Engineer: The target is PTS sugar transporter subunit IIB, from Bacillota.

Target sequence: MIKQKIQKIMYCCGNGVGTSLVMQMTIEEALDILGIQDIEVIFGPLSEISSDKADLFVVSQELLGCLGGLPAIGLDDLMDSELAAEQLKSALGIE

Starting minibinder sequence: SFLDEARIIFSARDAEELAELIASFRSPEVREDLAAMAILASRLLRRKGPSISRREVLRELLEKFRMMRIEIGEEDREVFERLERLVERAVGQ

Analyst: Every structure and binding effect discussed here is predicted by computation, not measured.

Engineer: Suppose the first step puts arginine in place of the binder's Ala36. What happens to binding?

Analyst: Predicted binding increases. This position on the binder's helix 3 rests against the target's Val22 and Met79 both before and after, so the longer side chain may simply cover them more fully. The variant becomes the current lead.

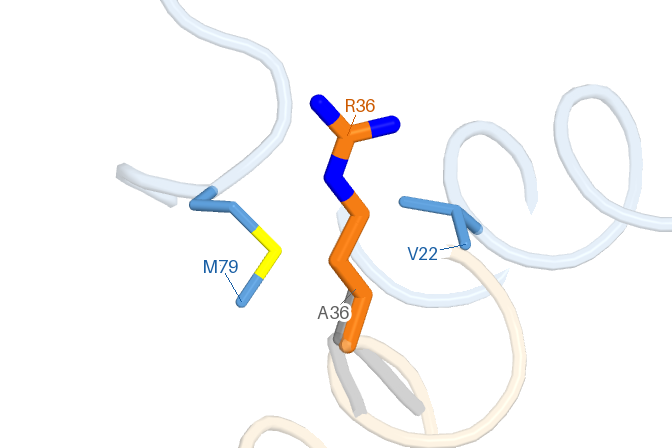
Arginine in place of Ala36 near target Val22 and Met79, with the old side chain gray, the new one orange and target residues blue. These views use one predicted model apiece and draw its polar contacts as dashes; the discussion ignores those that don't recur across predictions.

Engineer: With leucine in place of Met37 and arginine in place of Lys48, would the current lead lose grip?

Analyst: No, its predicted grip tightens, and both changes carry forward. Leu37 keeps contact with target Leu21 and trades Met25 for Val22. Arg48 retains lysine's salt bridge to target Asp32 and adds one to Glu29. The binder's Glu71 also gains a hydrogen bond to the backbone of target Gly18. This step alone cannot divide the credit.

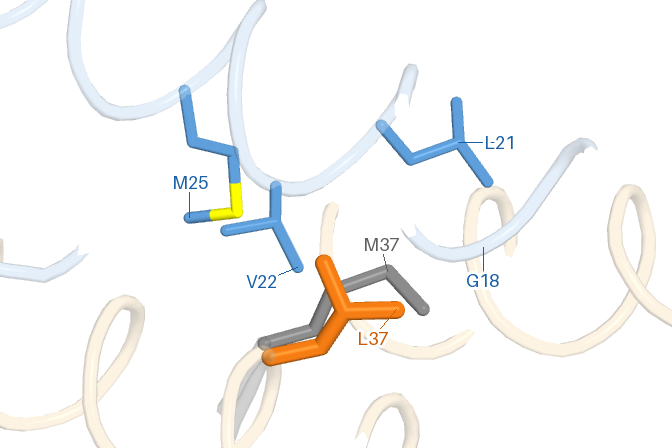
Leucine in place of Met37, with target Gly18, Leu21, Val22 and Met25.

Engineer: What is the expected effect on affinity of phenylalanine in place of Leu40?

Analyst: A large decrease. Leucine sits against the target's Val22, Met25 and Met79. The ring leaves Val22 and reaches Thr26, while binder Glu71 loses its bond to target Gly18. The patch probably accommodates leucine better than a bulky, rigid ring, and Leu40 stays.

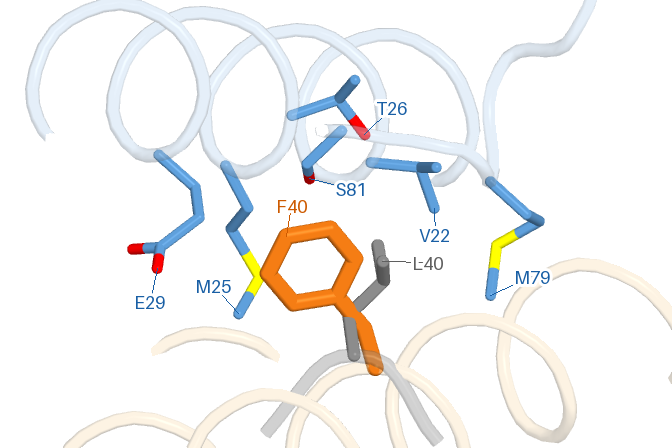
Phenylalanine in place of Leu40, with target Val22, Met25, Thr26 and Met79.

Engineer: Does binding get worse or better with asparagine in place of Ala41?

Analyst: Most likely neither, by the prediction. Alanine only grazes the target's Met25, and asparagine makes fuller contact with no evident benefit. The current lead keeps alanine.

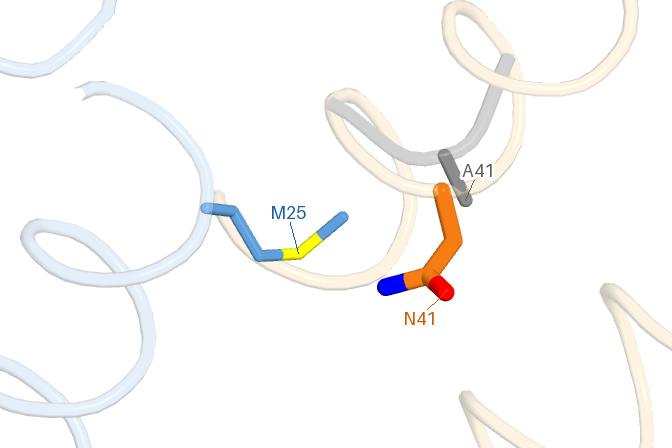
Asparagine in place of Ala41, beside target Met25.

Engineer: Does isoleucine in place of Arg47 gain affinity?

Analyst: No, it sharply reduces predicted affinity. Isoleucine still touches the target's Glu29, Asp32 and Ile33, but cannot form arginine's salt bridges to the two acids. Binder Arg48 also loses its bridge to Glu29, and binder Asp33 a hydrogen bond to target Thr19. Extra packing by the binder's Leu37 and Leu40 does not compensate, suggesting that charge matters here. Arg47 stays.

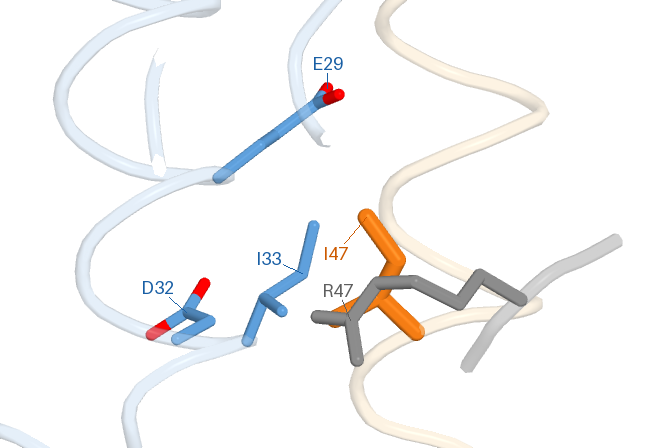
Isoleucine in place of Arg47, with target Glu29, Asp32 and Ile33.

Engineer: Say lysine goes back in place of Arg48. What happens to binding?

Analyst: Modelled binding stays put. Lysine holds the salt bridge to target Asp32 and gives up the one to Glu29, which thus looks dispensable. That points to Leu37 as the likelier source of the earlier paired gain. The current lead keeps Arg48.

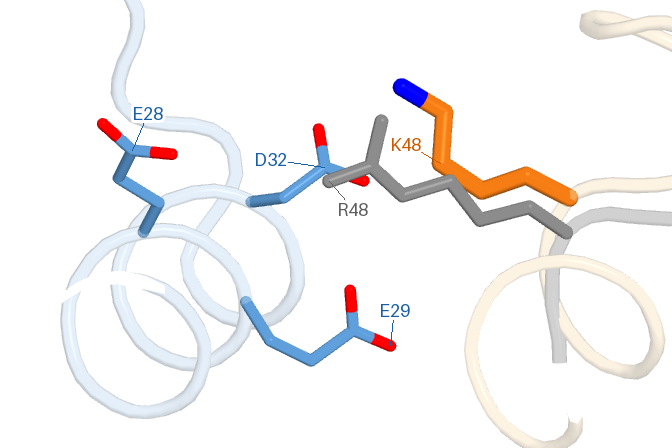
Lysine in place of Arg48, with target Glu28, Glu29 and Asp32.

Engineer: With tyrosine in place of Arg48 and threonine in place of Glu71, would the binder lose grip?

Analyst: Yes, its predicted grip loosens greatly, and neither change is kept. In the current lead, Arg48 pairs with target Glu29 and Asp32, while Glu71, on helix 4, hydrogen bonds to the backbone of target Val17 and Gly18. The variant cannot be placed reliably on the target, so its contacts cannot tell us which change is responsible.

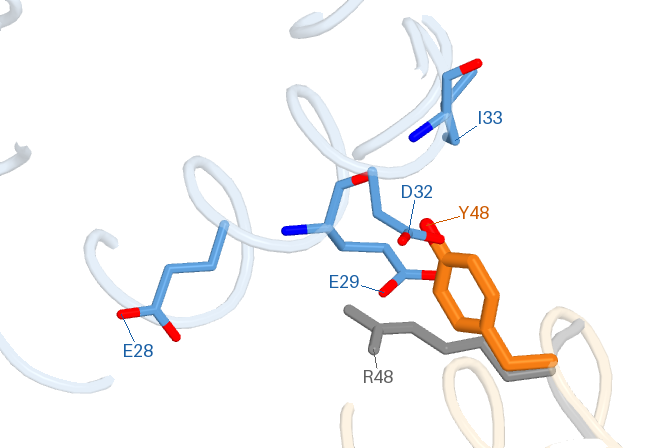
Tyrosine in place of Arg48, overlaid on the earlier design's pose, with target Glu28, Glu29, Asp32 and Ile33.

Engineer: How is affinity expected to shift with lysine in place of Arg47?

Analyst: Downward, so Arg47 remains. Lysine preserves the salt bridge to target Glu29, but loses the one to Asp32 and the packing that extends to Ile33. Positive charge alone seems insufficient; arginine's longer reach and broad tip probably let it span both acids.

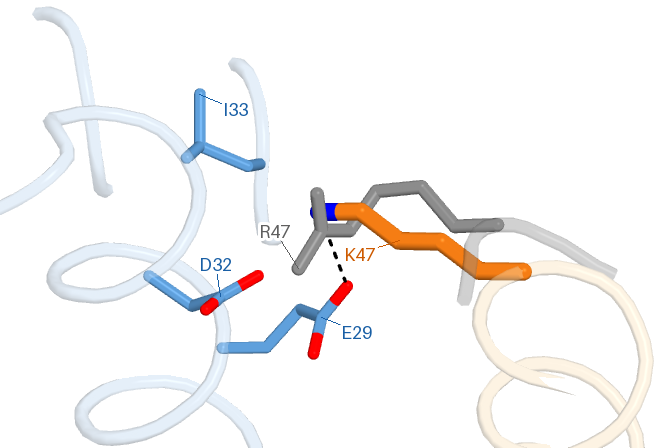
Lysine in place of Arg47, with target Glu29, Asp32 and Ile33.

Engineer: Is binding worse or better with glycine in place of the binder's Asp33?

Analyst: Far worse, the prediction says. Aspartate lies against target Gly18 and hydrogen bonds to both the backbone and side chain of Thr19. No dependable bound arrangement emerges for the variant. Glycine may remove an anchor, loosen helix 3, or both. Asp33 is retained.

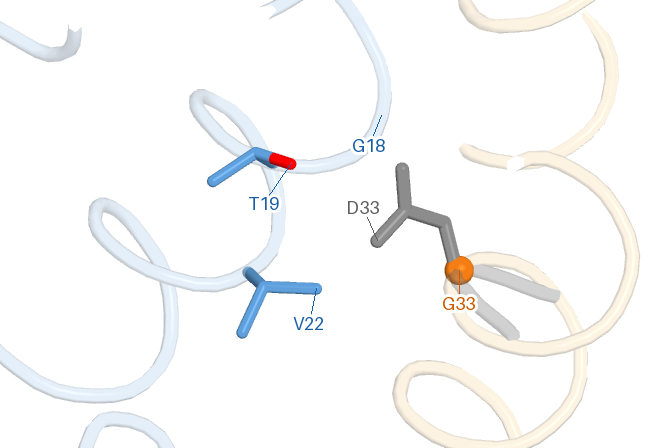
Glycine in place of Asp33, overlaid on the earlier design's pose, with target Gly18, Thr19 and Val22.

Engineer: Is arginine in place of Leu44 a change that gains affinity?

Analyst: Yes, computed affinity improves. Leucine only brushes the target's Met25 and Glu29, whereas arginine settles against Glu29 and forms salt bridges with it and Glu28. A long, positive side chain appears to suit this acidic stretch of the target's helix. Arg44 joins the current lead.

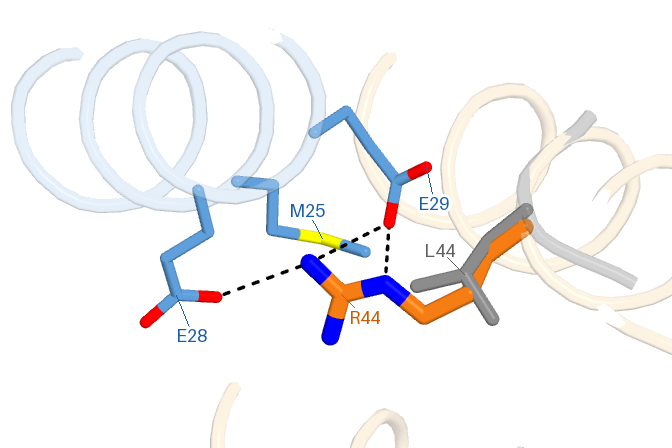
Arginine in place of Leu44, with target Met25, Glu28 and Glu29.

Engineer: Suppose aspartate goes in place of Lys64. What does binding do?

Analyst: It is predicted to hold steady. From helix 4, lysine leans on target Leu21 and Met25, and the shorter aspartate reaches only Leu21. Neither forms a salt bridge with the target, which may be why reversing the charge matters so little. Lys64 stays.

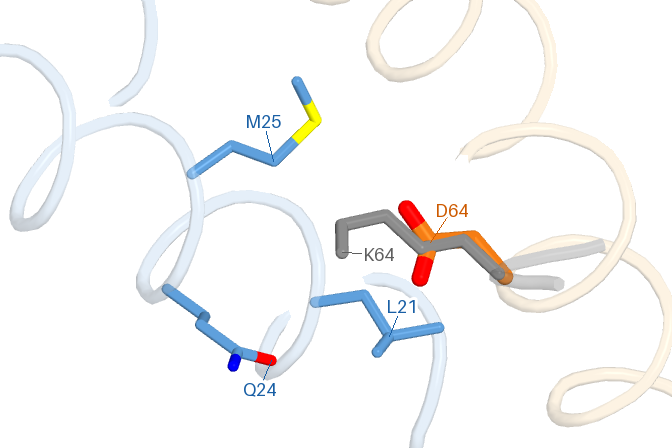
Aspartate in place of Lys64, with target Leu21, Gln24 and Met25.

Engineer: Would leucine in place of Lys64 loosen the grip?

Analyst: No, the modelled grip is about the same. Leucine touches target Leu21 and Met25, as lysine does. Met25 also gains a contact with binder Leu37 and a backbone hydrogen bond from binder Arg44, but these bring no clear advantage, and the change is not kept.

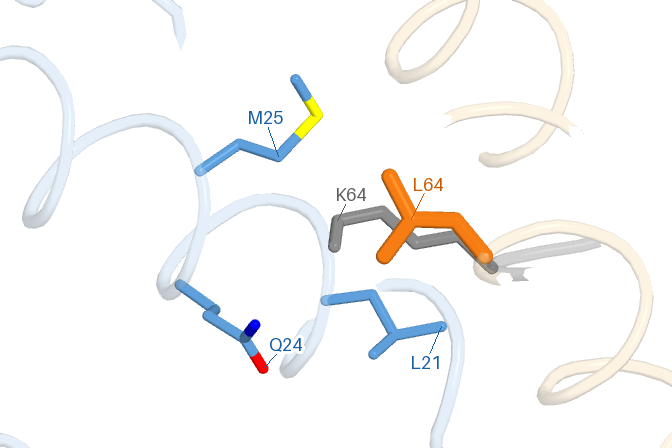
Leucine in place of Lys64, with target Leu21, Gln24 and Met25.

Engineer: What affinity difference is expected with serine in place of Glu71?

Analyst: None to speak of. Glutamate contacts target Gly16 and Val17 and bonds to the backbone of Val17 and Gly18, while serine scarcely reaches Val17. Elsewhere, binder Asp33 loses its bond to the side chain of target Thr19, and binder Arg44 gains one to the backbone of target Met25. Glu71 stays, though its bonds seem less important than they look.

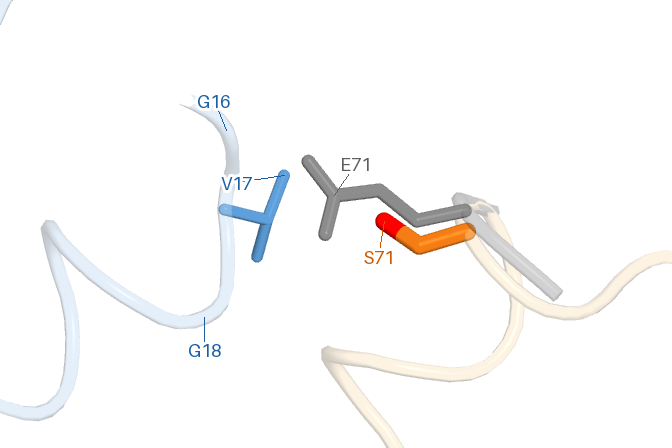
Serine in place of Glu71, with target Gly16, Val17 and Gly18.

Engineer: Does binding get worse or better with leucine in place of Arg48 and proline in place of Ile70?

Analyst: Worse, according to the prediction, so both are dropped. Neither new residue keeps a consistent contact with the target. Position 48 loses its bridges to target Glu29 and Asp32, position 70 its faint touch on target Val17, and binder Arg44 its bridge to target Glu28. Lost charge could be responsible, as could proline disturbing helix 4; this step does not separate them.

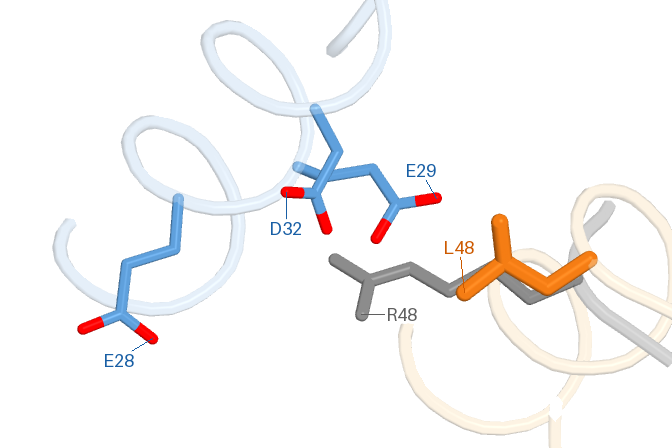
Leucine in place of Arg48, with target Glu28, Glu29 and Asp32.

Engineer: Does aspartate in place of Glu71 raise affinity?

Analyst: No, predicted affinity is essentially unchanged. The shorter acid keeps the packing and backbone bond at target Val17 but lets go of Gly16 and Gly18, apparently at little cost. The current lead stands.

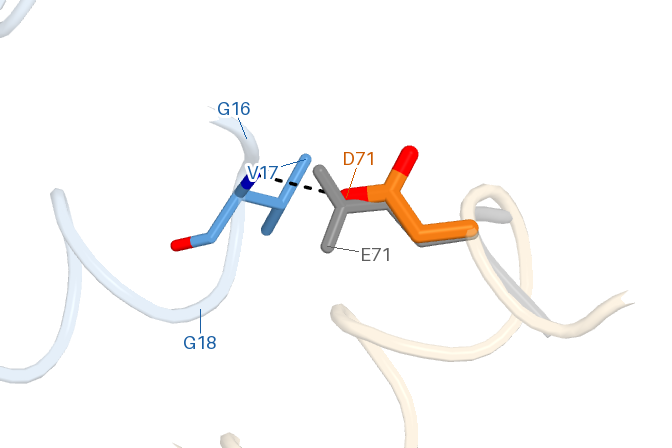
Aspartate in place of Glu71, with target Gly16, Val17 and Gly18.

Engineer: Say phenylalanine goes in place of Leu40 again, now with Arg44 present. What happens?

Analyst: Predicted binding falls steeply. This time the ring keeps leucine's target partners, Val22, Met25 and Met79, and adds Thr26. However, binder Arg44 loses its bridge to target Glu28 and its packing against Glu29, and binder Asp33 loses a bond to target Thr19. In both settings, the extra bulk plausibly shifts how the binder sits. Leu40 remains.

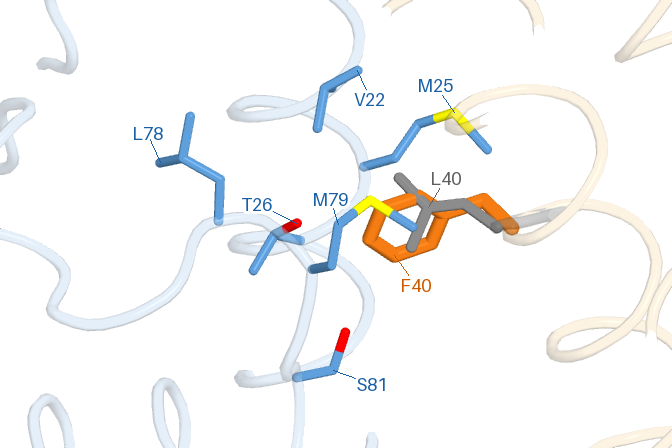
Phenylalanine in place of Leu40, with target Val22, Met25, Thr26, Leu78 and Met79.

Engineer: Would the binder lose grip with methionine in place of Glu71?

Analyst: No, its computed grip stays about level. Methionine touches target Val17 but lacks glutamate's backbone bonds and its contact with Gly16. As with serine, binder Asp33 loses a bond to target Thr19 while binder Arg44 gains one to target Met25. The change is not kept. Such tolerance at position 71 casts suspicion on Tyr48 in the earlier pairing with Thr71, though neither appears alone.

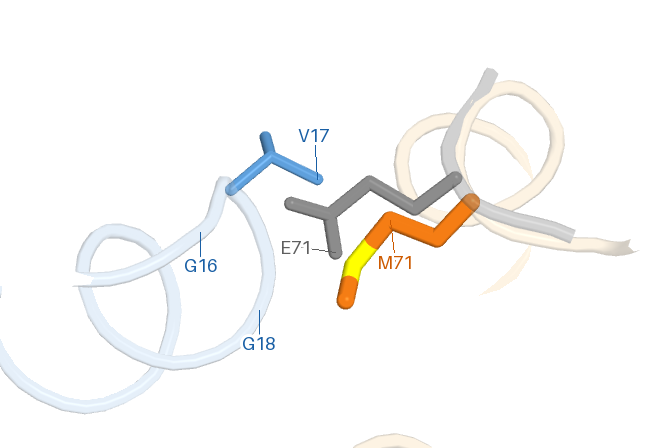
Methionine in place of Glu71, with target Gly16, Val17 and Gly18.

Engineer: Which design is best overall?

Analyst: The current lead, with arginine in place of Ala36, Leu44 and Lys48, and leucine in place of Met37. It is predicted to bind far better than the starting design, and its interface is modelled with confidence.

Final sequence: SFLDEARIIFSARDAEELAELIASFRSPEVREDLARLAILASRRLRRRGPSISRREVLRELLEKFRMMRIEIGEEDREVFERLERLVERAVGQ

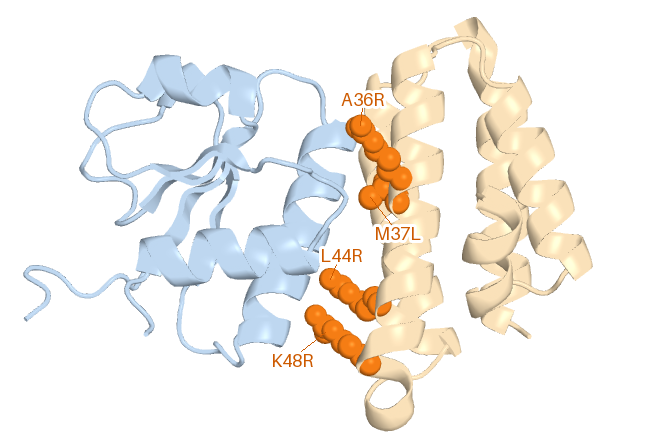
The whole final complex, with the target pale blue, the binder pale orange and side chains that differ from the start as orange spheres.

Engineer: What does this target want from a binder?

Analyst: The predictions favor an interface carried by the binder's helix 3. At one end, they favor aspartate at 33, bonding to target Thr19, although the bond to that residue's side chain can lapse with little effect. In the middle, they favor leucines at 37 and 40 and a long arginine at 36, covering the target's hydrophobic Leu21, Val22, Met25 and Met79. Further along, they favor positive side chains facing target Glu28, Glu29 and Asp32: arginine at 44 and 47, and either arginine or lysine at 48.

Binder positions 41, 64 and 71 tolerate the single changes tried without improving. The binder's Ile39, Arg43, Met67 and Met68 also touch the target, but their preferences are untested. The predictions argue against phenylalanine at 40, glycine at 33, and isoleucine or even lysine at 47, as well as the pairings of Tyr48 with Thr71 and Leu48 with Pro70.